Client: My target is a protein containing a lysozyme inhibitor LprI-like N-terminal domain, from a Gemmatimonadota bacterium. The site is mostly helical, with a few loop residues, and my binder is a nanobody.

Target: MVRHVLVTLLLLPSGVTAQEAPSRACADAKTTVDMERCASRVLAEAKSNLSKYLHEARRVTTNRALLDSAQAAWERYRDLTCRAAGRQHVDILNCLSALTRRRVRELYDHYLTGTKTGVPPPNE

Starting design: QVQLQESGGGLVQAGGSLRLSCVASGRTFGLGEMVWFRQAPGKERKFVAAIDDDDTYYAESVKGRFTISRDNAKNTVHLQMNSLKPEDTAVYYCHSVDLETIEEYWGKGTQVTVSS

Computed backbone of the complex, before any changes:
């Protein structure tokens, strides 16, 4: 007796943008408003982390003025990069979150690495 | 604890204007982005506009007609709504997330009704 298995290929429309992917924390958001709410929380968490790691970096740097200038320049870079004309609000939030998390890792790597500071590495 | 309160809704004819306000009270120092959502009867709540510091964002359906602004001295965000259409009829909600506690806050909403 020969079994016939029919495999139906479902052709899905291409809809993947070149923008930053949503955080894994938002993978279960099902409605547009839930995606917006979750993206807003993820960004708030990233900004909170940035504030904490920047505070610690300022405590240990020998040149606070240079750090503050670099941070201000980075903030302009982040905002311009994510504020492309025509992007949807949730895409902007995801972009801001991704760049903000990357900056936290940069601050840690440059100022806070090792056990001498006692500051833990940032979560991904 | 933060409280958000919307005001300025009402009944207006198509082509008219309204100005909504969202007043934040309590420990408002830590609030992040301030966002307006709206919900028409039987529909999902949808994004309208947002302001984060000096950066503003708009849904495509309201771009050019609505303007979001902030008065930091009064902890108030405004939504100026011009050229109103019947499809703008909804309850409008103000929303934010506290950057320290990561808690969401919502106002109770204000009704906007645009008649033909």
């Amino acid at each position: 007796m020969v079994r016939h298995v029919l495999v139906t290929l479902l052709l899905l429309p291409s809809g993947v943008t070149a923008q930053e992917a949503p955080s894994r924390a938002c993978a279960d958001a099902k409605t547009t408003v839930d995606m917006e709410r979750c993206a807003s929380r993820v960004l708030a968490e990233a900004k909170s982390n940035l504030s904490k790691y920047l505070h610690e970096a300022r405590r240990v740097t020998t040149n606070r003025a240079l750090l503050d200038s670099a941070q201000a320049a980075w903030e302009r870079y982040r905002d311009l990069t994510c504020r492309a004309a025509g992007r949807q609000h949730v895409d902007i939030l995801n972009c801001l979150s991704a760049l903000t998390r990357r900056r936290v890792r940069e601050l840690y790597d440059h100022y806070l690495t090792g056990t001498k500071t006692g500051v833990p590495p940032p979560n991904e | 604890q933060v409280q958000l309160q919307e005001s300025g809704g009402g009944l207006v004819q198509a082509g008219g204007s309204l100005r909504l306000s969202c007043v934040a009270s309590g420990r408002t120092f830590g609030l992040g982005e301030m966002v307006w959502f709206r919900q028409a009867p039987g529909k999902e709540r949808k994004f309208v506009a947002a302001i984060d510091d000096d950066d503003t964002y708009y849904a495509e359906s309201v771009k050019g007609r609505f303007t979001i602004s902030r008065d930091n001295a009064k902890n108030t965000v405004h939504l100026q709504m011009n050229s109103l259409k019947p499809e703008d009829t909804a309850v409008y909600y103000c929303h934010s997330v506290d950057l320290e506690t990561i808690e969401e806050y919502w106002g109770k909403g204000t009704q906007v009704t645009v008649s033909s």

Consultant: Every structure here is a model of the complex, and every binding outcome a prediction, not a measurement. Numbering is sequential along each chain, with no antibody scheme. Each trial is compared with the template, the best design so far.

Client: Estimate whether proline in place of the binder's Tyr57, phenylalanine in place of Ile102 and lysine in place of Glu104 together improve, impair or maintain binding.

Consultant: They likely impair it severely. In the template, Tyr57 in the CDR2 loop rests against target His89 and Ile92. In CDR3, Ile102 lies on target Ala44 and Glu45, and Glu104 forms a salt bridge with target Arg37. Lysine could repel that arginine, but the variant has no reliable placement, and no mutation can be singled out.

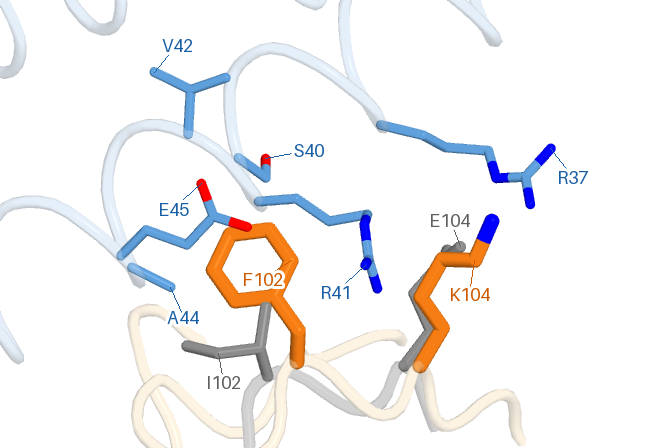
Phenylalanine in place of Ile102 and lysine in place of Glu104, overlaid on the template pose near target Arg37, Ala44 and Glu45, with old side chains gray, new ones orange and target residues blue. In every panel, a dashed line is a polar contact in that particular model; the text counts only contacts that most of the models share.

Client: If you tried histidine in place of Leu99, valine in place of Ile102 and asparagine in place of Glu104, what would you anticipate?

Consultant: A steep decline in predicted binding. Leu99 in CDR3 touches target Ala44 and Lys47 and makes a backbone hydrogen bond to Ser48. Histidine is more polar, valine is shorter and asparagine lacks a charge, so both packing and charge pairing may suffer.

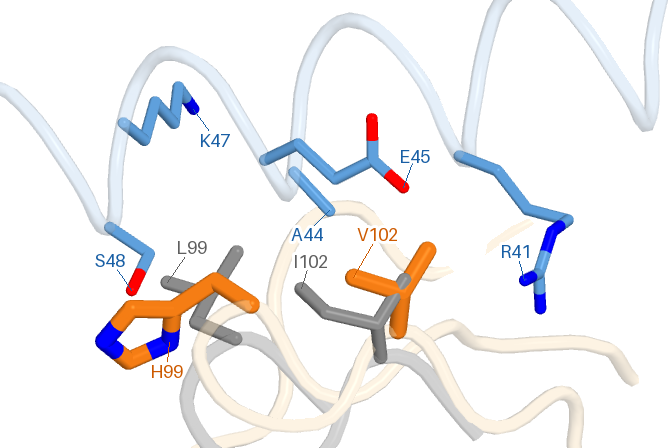
Histidine in place of Leu99 and valine in place of Ile102, overlaid near target Ala44, Lys47 and Ser48.

Client: I need a binder at least as good as the template. Does glycine in place of Glu33 clear that bar?

Consultant: No, it is predicted to fall far short. Glu33 in CDR1 hydrogen-bonds to target His89. Glycine removes the side chain and may loosen the loop, either of which could explain why the model finds no dependable binding position.

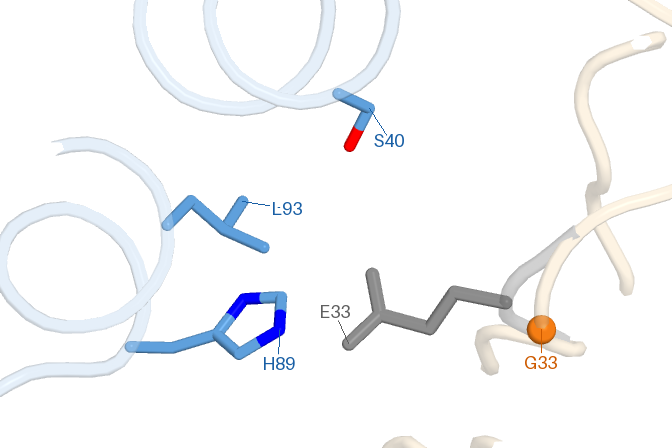
Glycine in place of Glu33, overlaid near target Ser40, His89 and Leu93.

Client: Tell me whether predicted affinity is gained or lost with proline in place of both Ala50 and Asp55, plus phenylalanine in place of Tyr57.

Consultant: Much of the predicted affinity is lost. All three lie in CDR2, where Ala50 touches target His89 and Asp55 pairs with target Arg83, close to Asp79. Prolines restrict the backbone and might distort this loop, though the trial cannot separate the mutations.

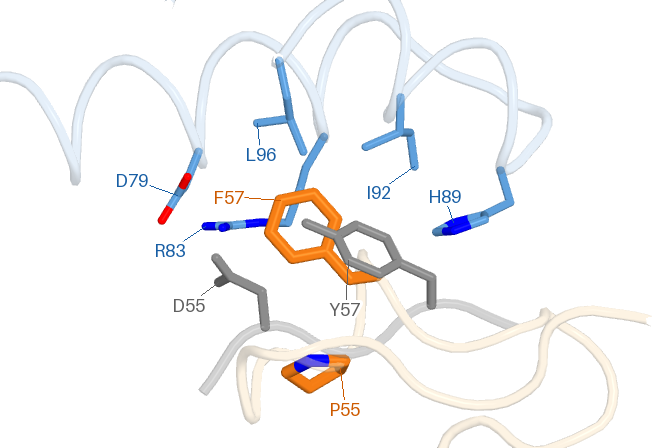
Phenylalanine in place of Tyr57 and proline in place of Asp55, near target Asp79, Arg83 and His89.

Client: Compare the template with a variant carrying glutamate in place of Asp52, glycine in place of Tyr57 and histidine in place of Ile102. Which is predicted to bind more tightly?

Consultant: The template, by a wide computed margin. Its Asp52 forms a salt bridge with target Lys47. Glutamate keeps that charge, whereas glycine deletes an aromatic ring and histidine makes a hydrophobic contact more polar. Lost packing is plausible, but the new contacts are unresolved.

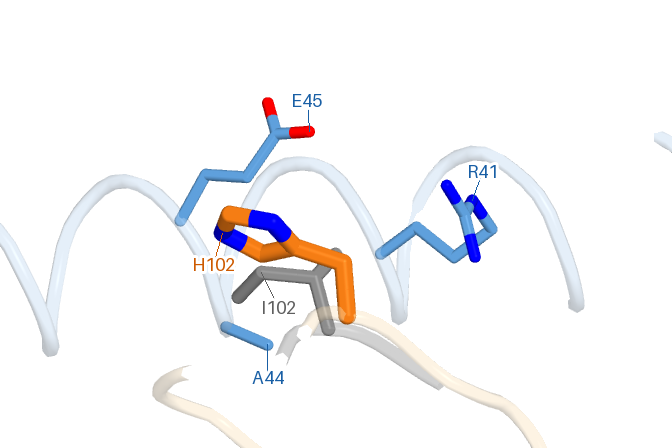
Histidine in place of Ile102, overlaid near target Arg41, Ala44 and Glu45.

Client: Give me a call on threonine in place of Asp52, isoleucine in place of Thr56 and leucine in place of Ile102: keep, cut or indifferent?

Consultant: Cut; modelled binding worsens greatly. Threonine cannot sustain the salt bridge to target Lys47, and leucine branches differently from isoleucine. Thr56 in CDR2 has no lasting contact with the target, so any effect there may be indirect.

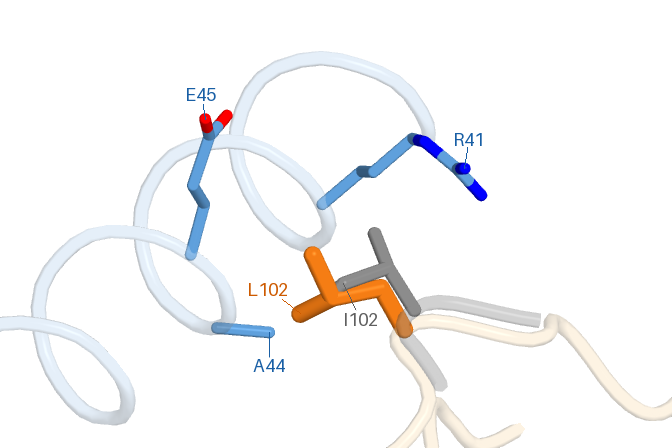
Leucine in place of Ile102, near target Arg41, Ala44 and Glu45.

Client: Estimate the effect of serine in place of Phe29, with leucine in place of both Glu33 and Ile102.

Consultant: It likely impairs binding badly. A leucine side chain at 33 cannot hydrogen-bond to target His89. Phe29 does not consistently touch the target but might support CDR1. This trial leaves each mutation's share unknown.

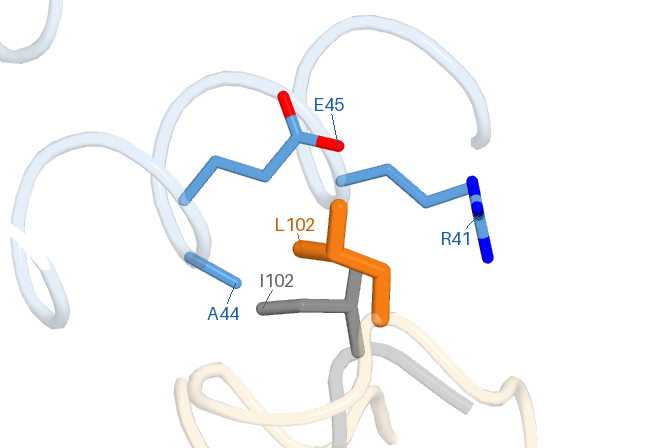
Leucine in place of Ile102, overlaid near target Arg41, Ala44 and Glu45.

Client: What would you anticipate from serine in place of Phe29, alanine in place of Glu33 and leucine in place of Glu100?

Consultant: A large predicted decline. Of these residues, only Glu33 steadily engages the target. Losing its bond to target His89 would fit the glycine result, although the other mutations could disturb CDR1 or CDR3.

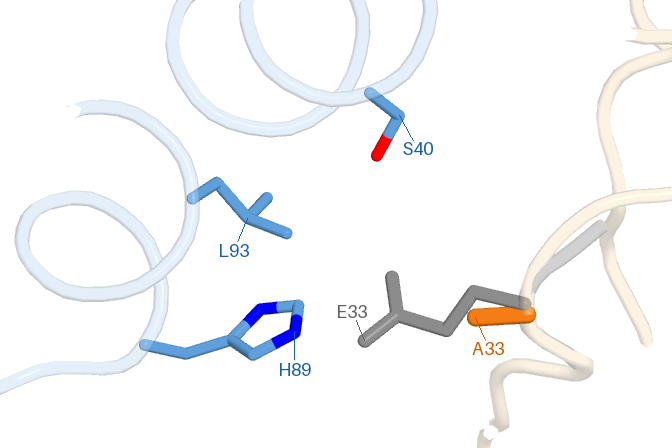
Alanine in place of Glu33, overlaid near target Ser40, His89 and Leu93.

Client: Does a variant with serine in place of Thr56, glutamate in place of Ile102 and threonine in place of Glu104 at least match the template?

Consultant: No, its expected binding is far weaker. Glutamate at 102 would put negative charge beside target Glu45, while threonine removes the charge facing target Arg37. Either might hurt, but there is no trustworthy complex to show which.

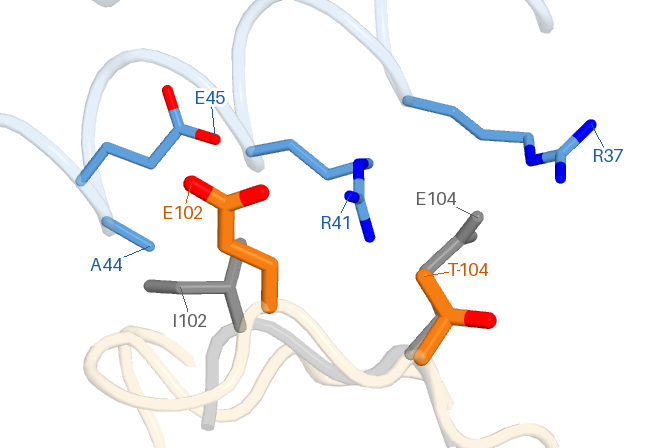
Glutamate in place of Ile102 and threonine in place of Glu104, overlaid near target Arg37 and Glu45.

Client: Is glutamate in place of Tyr57, alone, expected to gain or lose affinity?

Consultant: It loses heavily in the prediction. Tyrosine offers a broad ring to target His89 and Ile92. A smaller, charged side chain probably covers that surface poorly and is costly to bury.

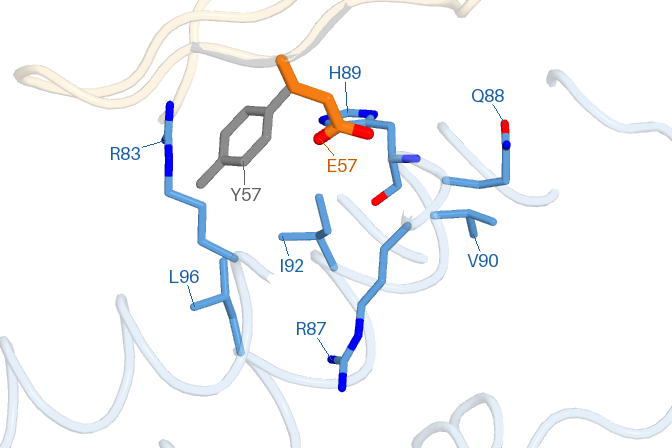
Glutamate in place of Tyr57, overlaid near target Arg83, His89 and Ile92.

Client: Which is expected to bind more tightly, the template or a variant with proline in place of Thr56, aspartate in place of Val97 and glycine in place of Ile102?

Consultant: The prediction favors the template by far. Val97 in CDR3 nestles against target Ser40, Arg41 and Ala44. Aspartate may bury a charge there, glycine strips away neighbouring packing, and proline could bend CDR2. Their effects are inseparable here.

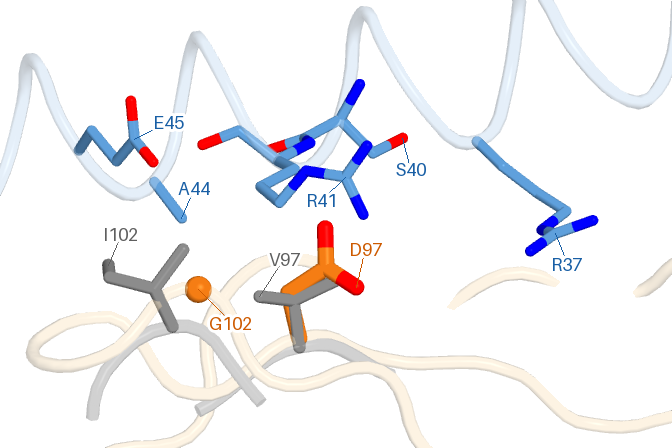
Aspartate in place of Val97 and glycine in place of Ile102, near target Ser40, Arg41 and Ala44.

Client: Keep, cut or indifferent on alanine in place of Ile102?

Consultant: Cut; computed binding drops sharply. Alanine is still nonpolar, but its methyl group probably cannot cover target Ala44 and Glu45 as isoleucine does. That suggests size matters here.

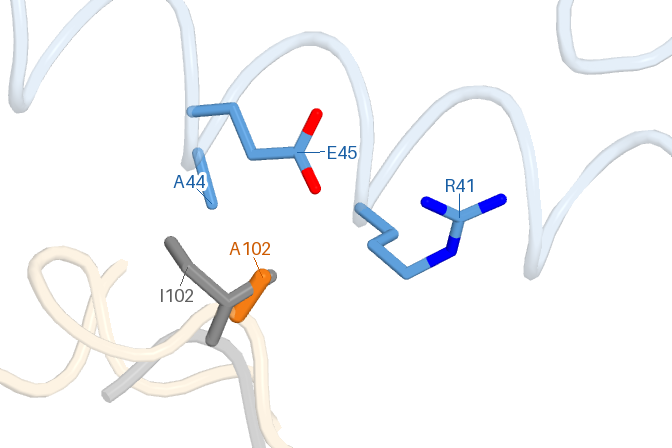
Alanine in place of Ile102, near target Arg41, Ala44 and Glu45.

Client: Estimate whether arginine in place of Ile102 improves, impairs or maintains binding.

Consultant: It likely impairs it greatly. Arginine might seem a partner for target Glu45, but target Arg41 is also nearby, and no convincing arrangement emerges. Taken with alanine, this suggests the helix prefers isoleucine's compact hydrophobic bulk.

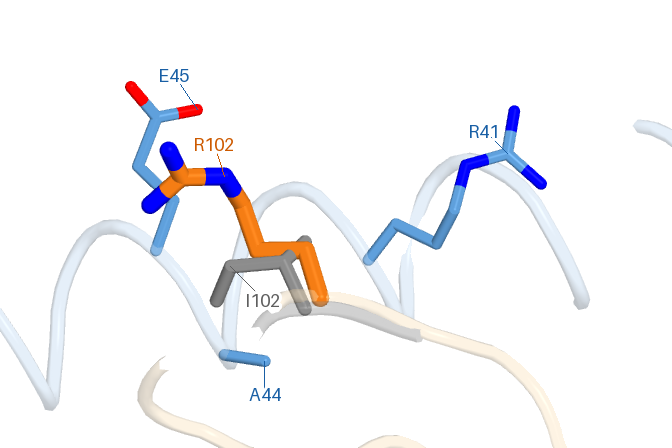
Arginine in place of Ile102, near target Arg41, Ala44 and Glu45.

Client: What would you anticipate with leucine in place of Glu104?

Consultant: A major decline in modelled binding, so the starting design remains the template. Leucine is similar in size but cannot form a salt bridge with target Arg37. Since this mutation comes alone, it points to that pairing as important.

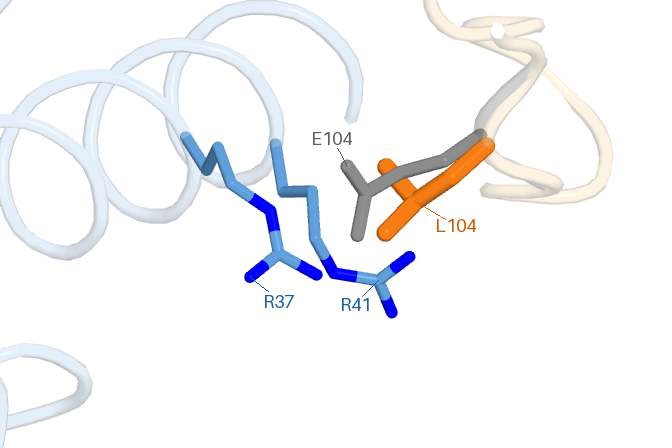
Leucine in place of Glu104, overlaid near target Arg37 and Arg41.

Client: Does tyrosine in place of Asp55 clear the bar set by the template?

Consultant: Yes, and it is predicted to surpass it by a long way. Aspartate pairs with target Arg83 but sits near the like charge of target Asp79. Tyrosine gives up the salt bridge, lies against both residues and hydrogen-bonds to Asp79.

Elsewhere, binder Asp52 gains a salt bridge and Tyr57 a hydrogen bond, both to target Arg83, while binder Glu33 now also presses against target His89. Less repulsion and better packing probably explain the gain. This variant becomes the template.

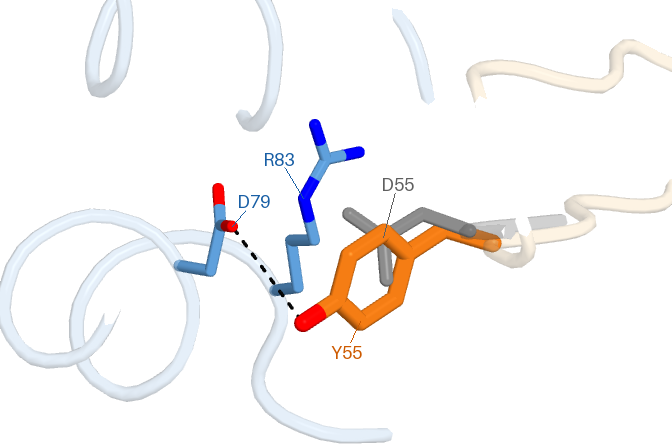
Tyrosine in place of Asp55, near target Asp79 and Arg83.

Client: On that template, is computed affinity gained or lost with glutamate in place of both Asp52 and Leu99, plus phenylalanine in place of Tyr57?

Consultant: Predicted affinity is gained, and all three mutations carry forward. Glu52 keeps the salt bridges to target Lys47 and Arg83. Phe57 loses tyrosine's contacts with target Arg83 but retains His89 and Ile92 and adds the loop residues Arg87 and Gln88. Glu99 preserves leucine's packing and backbone hydrogen bond while adding a salt bridge to target Lys47.

There are apparent costs: binder Tyr55 loses its hydrogen bond to target Asp79, binder Asp53 approaches that same negative charge, and binder Val97 leaves target Arg41. The new salt bridge and loop packing may outweigh these, but no single mutation earns the credit.

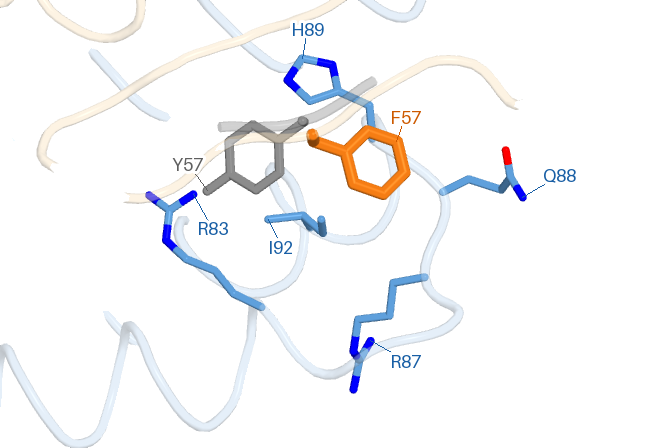
Phenylalanine in place of Tyr57, near target Arg83, Arg87, Gln88, His89 and Ile92.

Client: Which design is best overall?

Consultant: This one, carrying Glu52, Tyr55, Phe57 and Glu99. It is predicted to bind far better than the start, with a confidently modelled interface.

Final design: QVQLQESGGGLVQAGGSLRLSCVASGRTFGLGEMVWFRQAPGKERKFVAAIEDDYTFYAESVKGRFTISRDNAKNTVHLQMNSLKPEDTAVYYCHSVDEETIEEYWGKGTQVTVSS

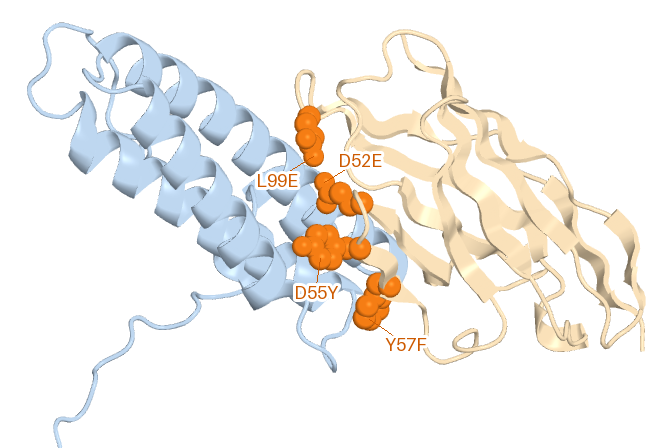
The whole final complex, target pale blue and binder pale orange, with side chains that differ from the start as orange spheres.

Client: What does this target want from a binder?

Consultant: The predictions favor acidic binder residues facing the target's basic ones: position 104 toward Arg37, 52 toward Lys47 and Arg83, and 99 toward Lys47, though 52 and 99 are never changed alone. They also favor Glu33 as a hydrogen-bond partner for target His89.

For packing, they favor tyrosine at 55 over target Asp79 and Arg83, an aromatic ring at 57 against target His89 and Ile92, and isoleucine at 102, with Val97 alongside, around target Ala44. Framework residues Phe37, Arg45, Phe47 and Trp106 together cover target Val33, Glu36, Arg37 and His89, but go untested.

They argue against stripping the side chain from 33, putting an acid at 55 or 57, shrinking or charging 102, and removing the negative charge at 104. CDR2 prolines also fare poorly, though only ever alongside other mutations.